The target is a histidine kinase from Gammaproteobacteria, possibly just one domain of it.

Target sequence: MTEQTPILADQLHQWLQNAGIEYYVCSHCNGLHLTDLQSLNGVVESRLFLEDWGLLLSTEFVVRPTALLPLAAELGRLNASYPTLKQFLDIVDDAMPQLVAGATILTGAGMSEQQFELFVVTARDLMMRLAQELEQLDYLLPEEGETSRPNRQFH

Starting 64-residue minibinder: QTEREFLELIFKFQIILIKDASKEEKIEELKKVYEENAKDFKSEKHKKLLKNIYEDFLEDIKKQ

Folding the sequences together gives this model.
């Protein structure tokens, strides 16, 4: 019986580099930030996390308040339309609402580089399609709406 | 608690946005509801958030 080993953090870095997926790390979280997704309108963060149970790619969209109730009503359809994403609304009392979309895969049986690339590329492409749908529906908060936002551009 | 109060207000604004009324009637009603509820929020953070929510709805009504 072959003993299964979990994915190591160093493998994630190498596998992202091999797949040509741009990312960065920051000092505030344990996630790998995916720059392609974070460059999309309405995306606050898009991060790949290595958890004990597997991988989580989480993308956070800032939505317009006018979109909140329509989105709540459509959430079942959206989850059905993107069956490998889990989507939910995150509402806090001092910020604009967010739609959070997560893609997960269990890695307790191990994972090959090819399986990793399929997961991350597929999840990224689905999140780009979701972002496009949200933009077509006019549900995303425009970047011009915040005047005191920290500079997150290139340096 | 406070999140529920914001949700209830967003619901009221949504009803105004979708009702069968003139643009001018909707704008007037939206302003009335906003002003009546603004005094219930004590925090400057919450007042600013409420104003941003109100302005988002106002912009949508103006585009109708």
């Amino acid at each position: 019986m072959t003993e299964q080993t979990p994915i190591l953090a160093d493998q994630l870095h190498q596998w992202l580099q091999n797949a040509g997926i741009e990312y960065y790390v920051c000092s505030h979280c344990n996630g790998l930030h995916l720059t392609d997704l974070q460059s999309l309108n309405g995306v606050v963060e898009s991060r790949l996390f290595l958890e004990d149970w597997g991988l989580l790619l989480s993308t956070e969209f800032v939505v317009r308040p006018t979109a909140l109730l329509p989105l709540a009503a459509e959430l079942g359809r959206l989850n059905a339309s993107y069956p490998t994403l889990k989507q939910f609304l995150d509402i806090v009392d001092d910020a604009m609402p967010q739609l959070v979309a997560g893609a997960t895969i269990l890695t307790g049986a191990g994972m090959s580089e090819q399986q990793f690339e399929l997961f991350v590329v597929t999840a990224r492409d689905l999140m780009m399609r979701l972002a496009q749908e949200l933009e077509q529906l006019d549900y995303l908060l425009p970047e011009e709406g915040e005047t005191s936002r920290p500079n997150r551009q290139f340096h | 608690q406070t999140e529920r109060e914001f949700l209830e207000l967003i619901f009221k604004f949504q009803i105004i946005l979708i009702k069968d009324a003139s643009k001018e009637e909707k704008i007037e009603e939206l302003k009335k509801v906003y002003e009546e509820n603004a005094k219930d929020f004590k925090s400057e953070k919450h007042k600013k958030l409420l104003k941003n929510i109100y302005e988002d709805f106002l912009e949508d009504i103006k585009k109708q």

The site combines Arg64, a largely nonpolar helical patch from Pro65 to Pro70, and a loop from Ile91 to Met96 carrying the acidic Asp93 and Asp94, with Leu141 and Glu144 nearby. The binder meets it with helices 1 and 3. Below, residues numbered 64 or higher are the target's, and lower numbers are the binder's.

All structures and binding outcomes here are computed, and none has been tested experimentally. Each variant is built on and compared with the template, the best design so far.

## Variant 1: D56M+F57L

On helix 3, Asp56 forms a salt bridge with the target's Arg64 and hydrogen-bonds to Thr66, while Phe57 rests on Pro65 and Thr66. The variant is a far poorer predicted binder. It cannot be placed reliably on the target, and losing either the polar bonds or the ring could be responsible.

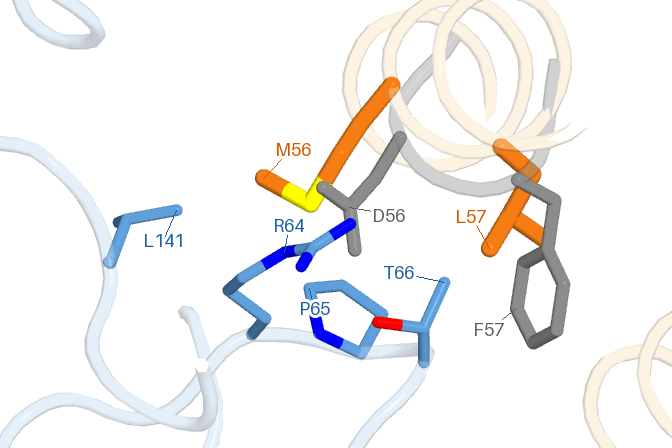
D56M+F57L is overlaid on the template's pose near Arg64, Pro65 and Thr66, with old side chains gray, new ones orange and target residues blue. Dashes in these pictures mark polar contacts in a single prediction; the text goes by what most predictions agree on, which may be fewer bonds.

## Variant 2: L7V+I10Q+F57M

On helix 1, Leu7 touches Ile91 and Ile10 touches Leu69, while Phe57 covers Pro65. These changes yield a far poorer predicted binder with an uncertain pose. Shrinking or otherwise altering these nonpolar side chains probably weakens packing on both helices.

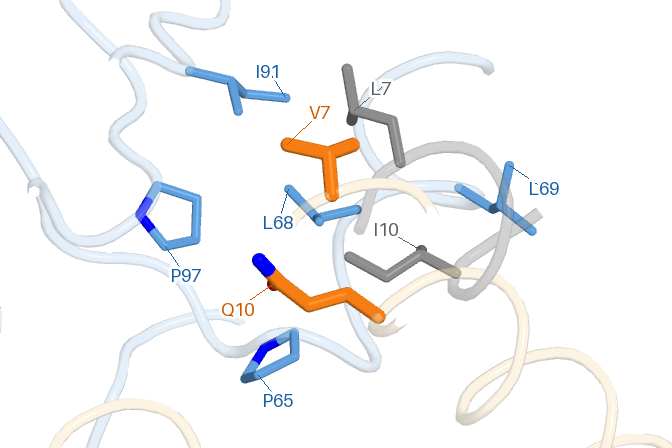
I10Q and L7V are shown with Leu68, Leu69 and Ile91.

## Variant 3: I53V+F57L+D60E

Ile53 and Phe57 share Pro65, and Asp60 pairs with Arg64. Again the result is a far poorer predicted binder, with no dependable pose. The changes look conservative, but smaller side chains may leave Pro65 poorly covered.

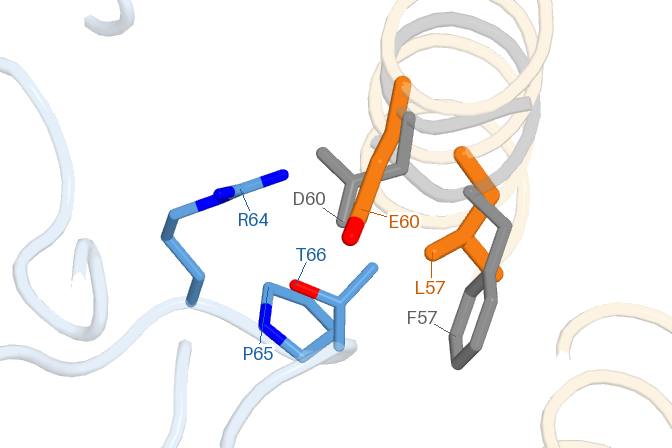
D60E and F57L are overlaid on the template's pose by Arg64, Pro65 and Thr66.

## Variant 4: Q14R+F57L

Gln14 lies against Leu69, and Phe57 against Pro65 and Thr66. This pair makes a far poorer predicted binder, whose placement is unresolved. Removing Phe57 is a recurring suspect, though a charge beside Leu69 may also hurt.

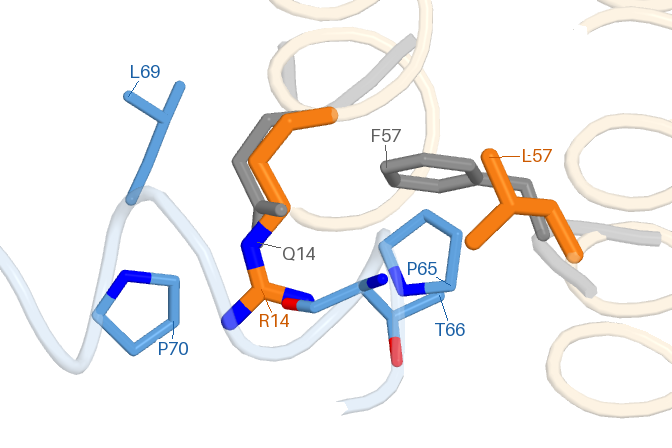
Q14R and F57L are overlaid on the template's pose by Pro65, Thr66, Leu69 and Pro70.

## Variant 5: E3I+D56E

Glu3 contacts Val92 and the like-charged Asp93, while Asp56 bonds to Arg64 and Thr66. The variant is a poorer predicted binder. Glutamate's extra length might disturb those bonds, but the pose is too uncertain to tell.

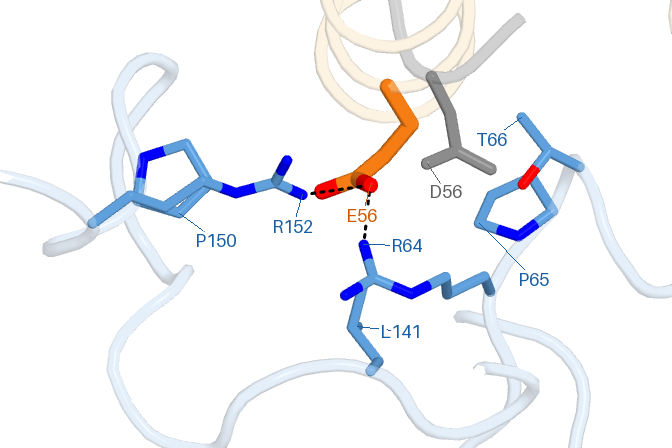
D56E is shown with Arg64, Pro65, Thr66 and Leu141.

## Variant 6: E3R+I10D+L49I

Glu3 sits by Asp93, Ile10 meets Leu69, and Leu49 lies along Asp94, Ala95 and Met96. A far poorer predicted binder results, without a trustworthy pose. Arginine could complement Asp93, but aspartate against the nonpolar Leu69, or reshaping position 49, may cost more.

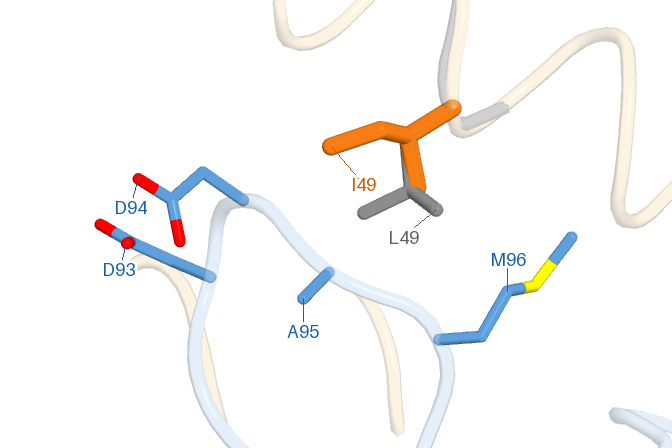
L49I is overlaid on the template's pose beside Asp93, Asp94, Ala95 and Met96.

## Variant 7: K45P+D56N+F57V

Lys45 pairs with Asp94, Asp56 pairs with Arg64, and Phe57 contacts Pro65. This is a far poorer predicted binder, and its position remains unsettled. Lost charges, the missing ring and a helix-distorting proline are all plausible causes.

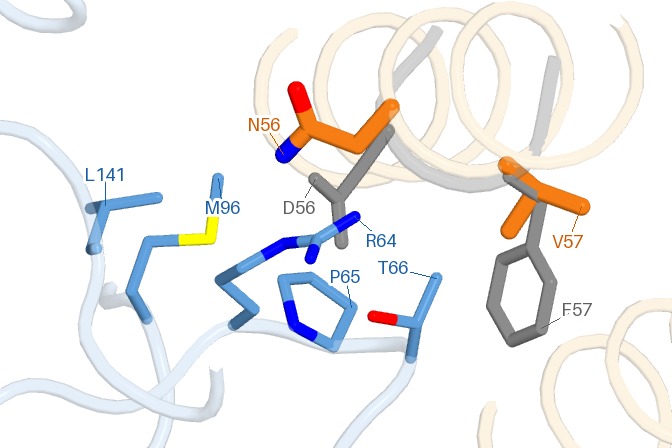
D56N and F57V are overlaid on the template's pose near Arg64, Pro65 and Thr66.

## Variant 8: L49D+F57V

Leu49 lines the target's loop from Asp94 to Met96, and Phe57 meets the helical patch. Replacing both gives a far poorer predicted binder that docks unconvincingly. Aspartate is probably repelled by the acidic loop, and valine offers less surface than phenylalanine.

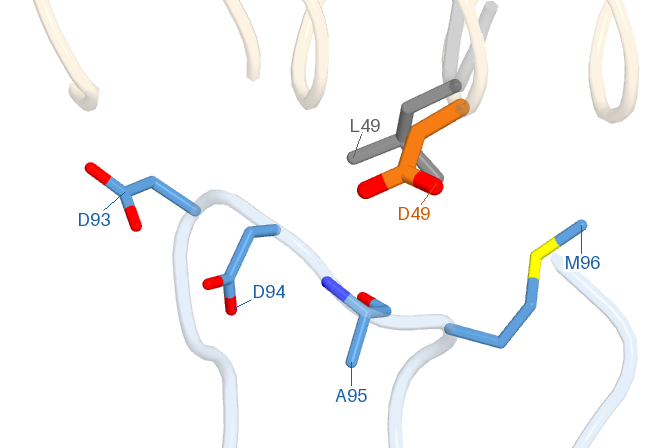
L49D is overlaid on the template's pose beside Asp93, Asp94, Ala95 and Met96.

## Variant 9: Q14Y+S43R

Gln14 touches Leu69, whereas Ser43, in a binder loop, makes no lasting target contact. The variant is a far better predicted binder and becomes the template.

Tyr14 spans Leu69 and Pro70, a nonpolar surface well suited to a ring. Elsewhere, Lys45 switches from Asp94 to Asp93, Leu49 gains contact with Asp93, and His46 loses its hydrogen bond to that residue's backbone. Arg43 makes no lasting contact either, so tyrosine is the likelier cause, though it is not tested alone.

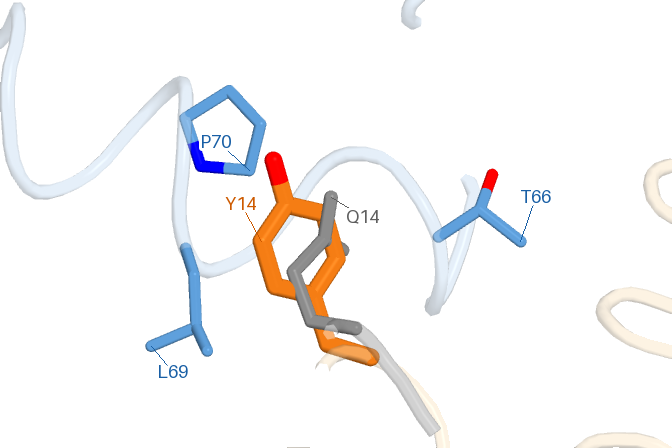
Q14Y is shown with Thr66, Leu69 and Pro70.

## Variant 10: E3L+D56I+D60N

Glu3 touches Val92, while Asp56 and Asp60 both form salt bridges with Arg64. The combination is a poorer predicted binder. Leu3 reaches from Ile91 to Asp93, but Ile56 keeps only Pro65 and Asn60 only Thr66. Lys45 returns to Asp94, and His46 loses a hydrogen bond to Asp93. Leaving Arg64 without an acidic partner may outweigh the added packing.

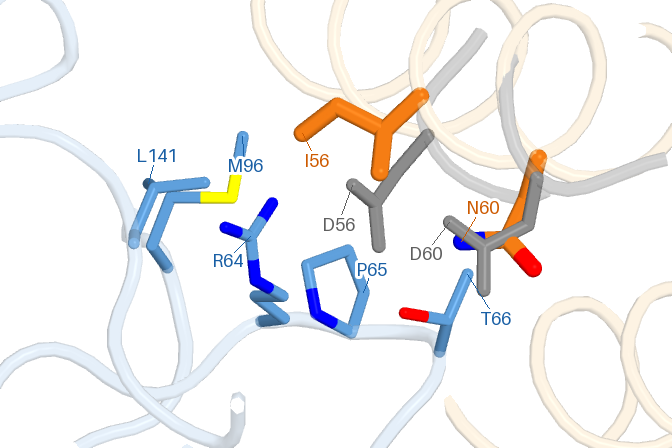
D56I and D60N are shown with Arg64, Pro65 and Thr66.

## Variant 11: T2V+N52R+D56I

Thr2 touches Asp93, Asn52 touches Met96, and Asp56 bonds to Arg64 and Thr66. This variant is a better predicted binder, so its changes join Q14Y+S43R in the template.

Val2 still meets Asp93, Arg52 adds a salt bridge to Glu144, and Ile56 nestles among Pro65, Met96 and Leu141. Unlike in variant 10, Asp60 remains to pair with Arg64, and it now hydrogen-bonds to Thr66. That may free position 56 to be nonpolar, though the gain cannot be assigned to one change.

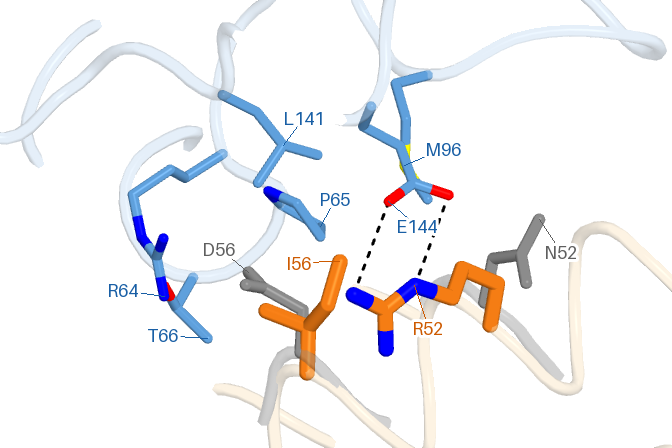
D56I and N52R are shown with Pro65, Met96, Leu141 and Glu144.

## Variant 12: F6W+I56A

Phe6 leans on Asp93, and Ile56 contacts Pro65, Met96 and Leu141. Here the outcome is a far poorer predicted binder. Trp6 keeps Asp93, but Ala56 reaches only Pro65, and Glu3 withdraws from the target's loop. Alanine probably leaves a gap, and tryptophan's bulk may shift helix 1.

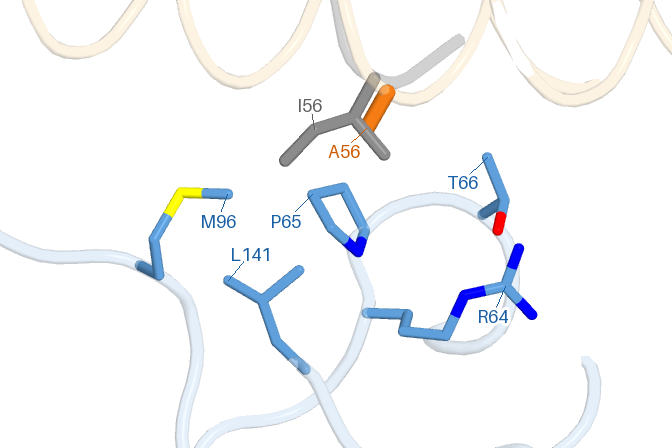
I56A is shown with Pro65, Met96 and Leu141.

## Variant 13: L7V+K45A+I56E

Leu7 only grazes Leu68 and Ile91, Lys45 pairs with Asp93, and Ile56 sits among nonpolar residues. Changing them produces a poorer predicted binder. Val7 touches Ile91, Ala45 loses contact, and Glu56 keeps Pro65 and Leu141 but loses Met96. Arg52 also parts from Glu144, so lost salt bridges may explain the decline.

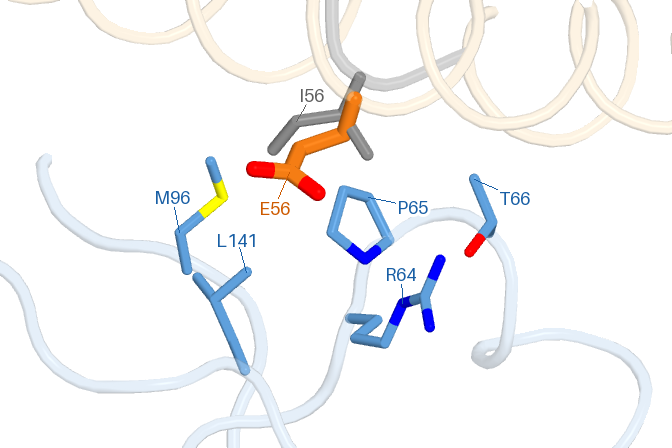
I56E is shown with Arg64, Pro65, Met96 and Leu141.

## Variant 14: Y14T+L49V+I53V

Tyr14 covers Leu69 and Pro70, Leu49 runs from Asp93 to Met96, and Ile53 links Pro65 with Met96. With all three smaller, the design is a far poorer predicted binder. Val53 keeps its partners, but Thr14 loses Pro70, Val49 loses Asp93 and Met96, and Lys45 separates from Asp93. The shorter side chains seem to lack the necessary reach.

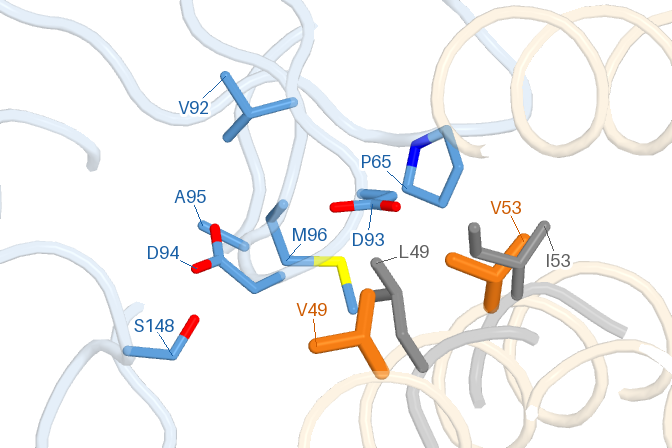
L49V and I53V are shown with Pro65 and the loop from Val92 to Met96.

## Variant 15: L49F+R52L+F57Y

Leu49 lines the acidic loop, Arg52 pairs with Glu144, and Phe57 rests on Pro65 and Thr66. The variant proves a far poorer predicted binder. Tyr57 adds a hydrogen bond to the backbone of Pro65, but Phe49 misses Met96, Leu52 cannot form the salt bridge, and Ile10 leaves Leu68. These losses likely exceed the gain.

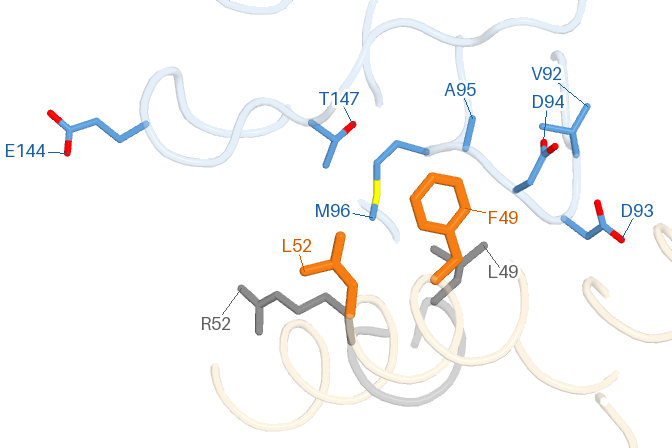
L49F and R52L are shown with Asp93, Ala95, Met96 and Glu144.

## Variant 16: K45R+R52S+I53W

Lys45 pairs with Asp93, Arg52 contacts Met96 and Glu144, and Ile53 meets Pro65 and Met96. Together the changes give a far poorer predicted binder. Arg45 preserves its salt bridge and Trp53 extends to Pro97, but Ser52 loses Glu144 and merely brushes Met96. That loss, or crowding by tryptophan, may be responsible.

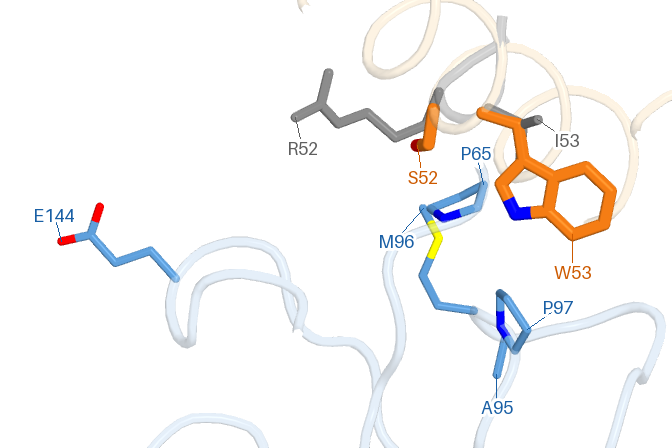
I53W and R52S are shown with Pro65, Met96, Pro97 and Glu144.

## What the target wants

The best design is variant 11, carrying T2V+Q14Y+S43R+N52R+D56I. It is a far better predicted binder than the start, with a confidently modelled interface.

Final sequence: QVEREFLELIFKFYIILIKDASKEEKIEELKKVYEENAKDFKREKHKKLLKRIYEIFLEDIKKQ

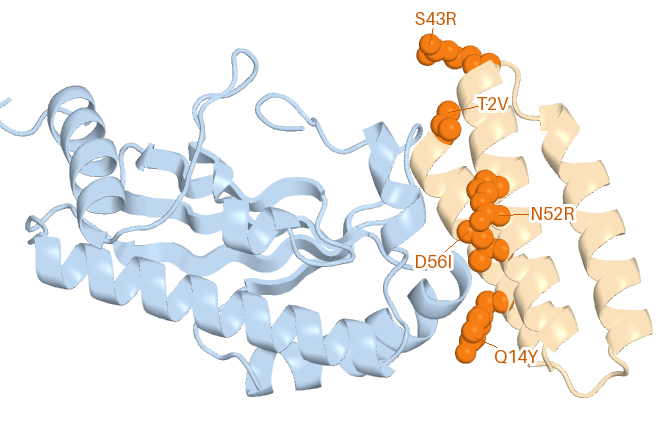
The final complex has the target in pale blue, the binder in pale orange and the changed side chains as orange spheres.

Because changes always come in groups, preferences at single positions are inferences. The predictions favor a nonpolar center: Leu49 along the target's loop, Ile53 and Ile56 against Pro65 and Met96, and Phe57 over Pro65 and Thr66. On helix 1, they favor nonpolar residues at 10 and 11, facing Leu68 and Leu69, and tyrosine at 14, reaching Pro70.

Around this center, they favor complementary polar groups: Lys45 and His46 for Asp93, Arg52 for Glu144, and Asp60 for Arg64 and Thr66. They argue against shrinking the central side chains, placing acids at 10 or 49, or leaving Arg64 unpaired. Extra bulk is no sure remedy, since every variant that replaces Leu49, Ile53 or Phe57, even with something larger, is a far poorer predicted binder.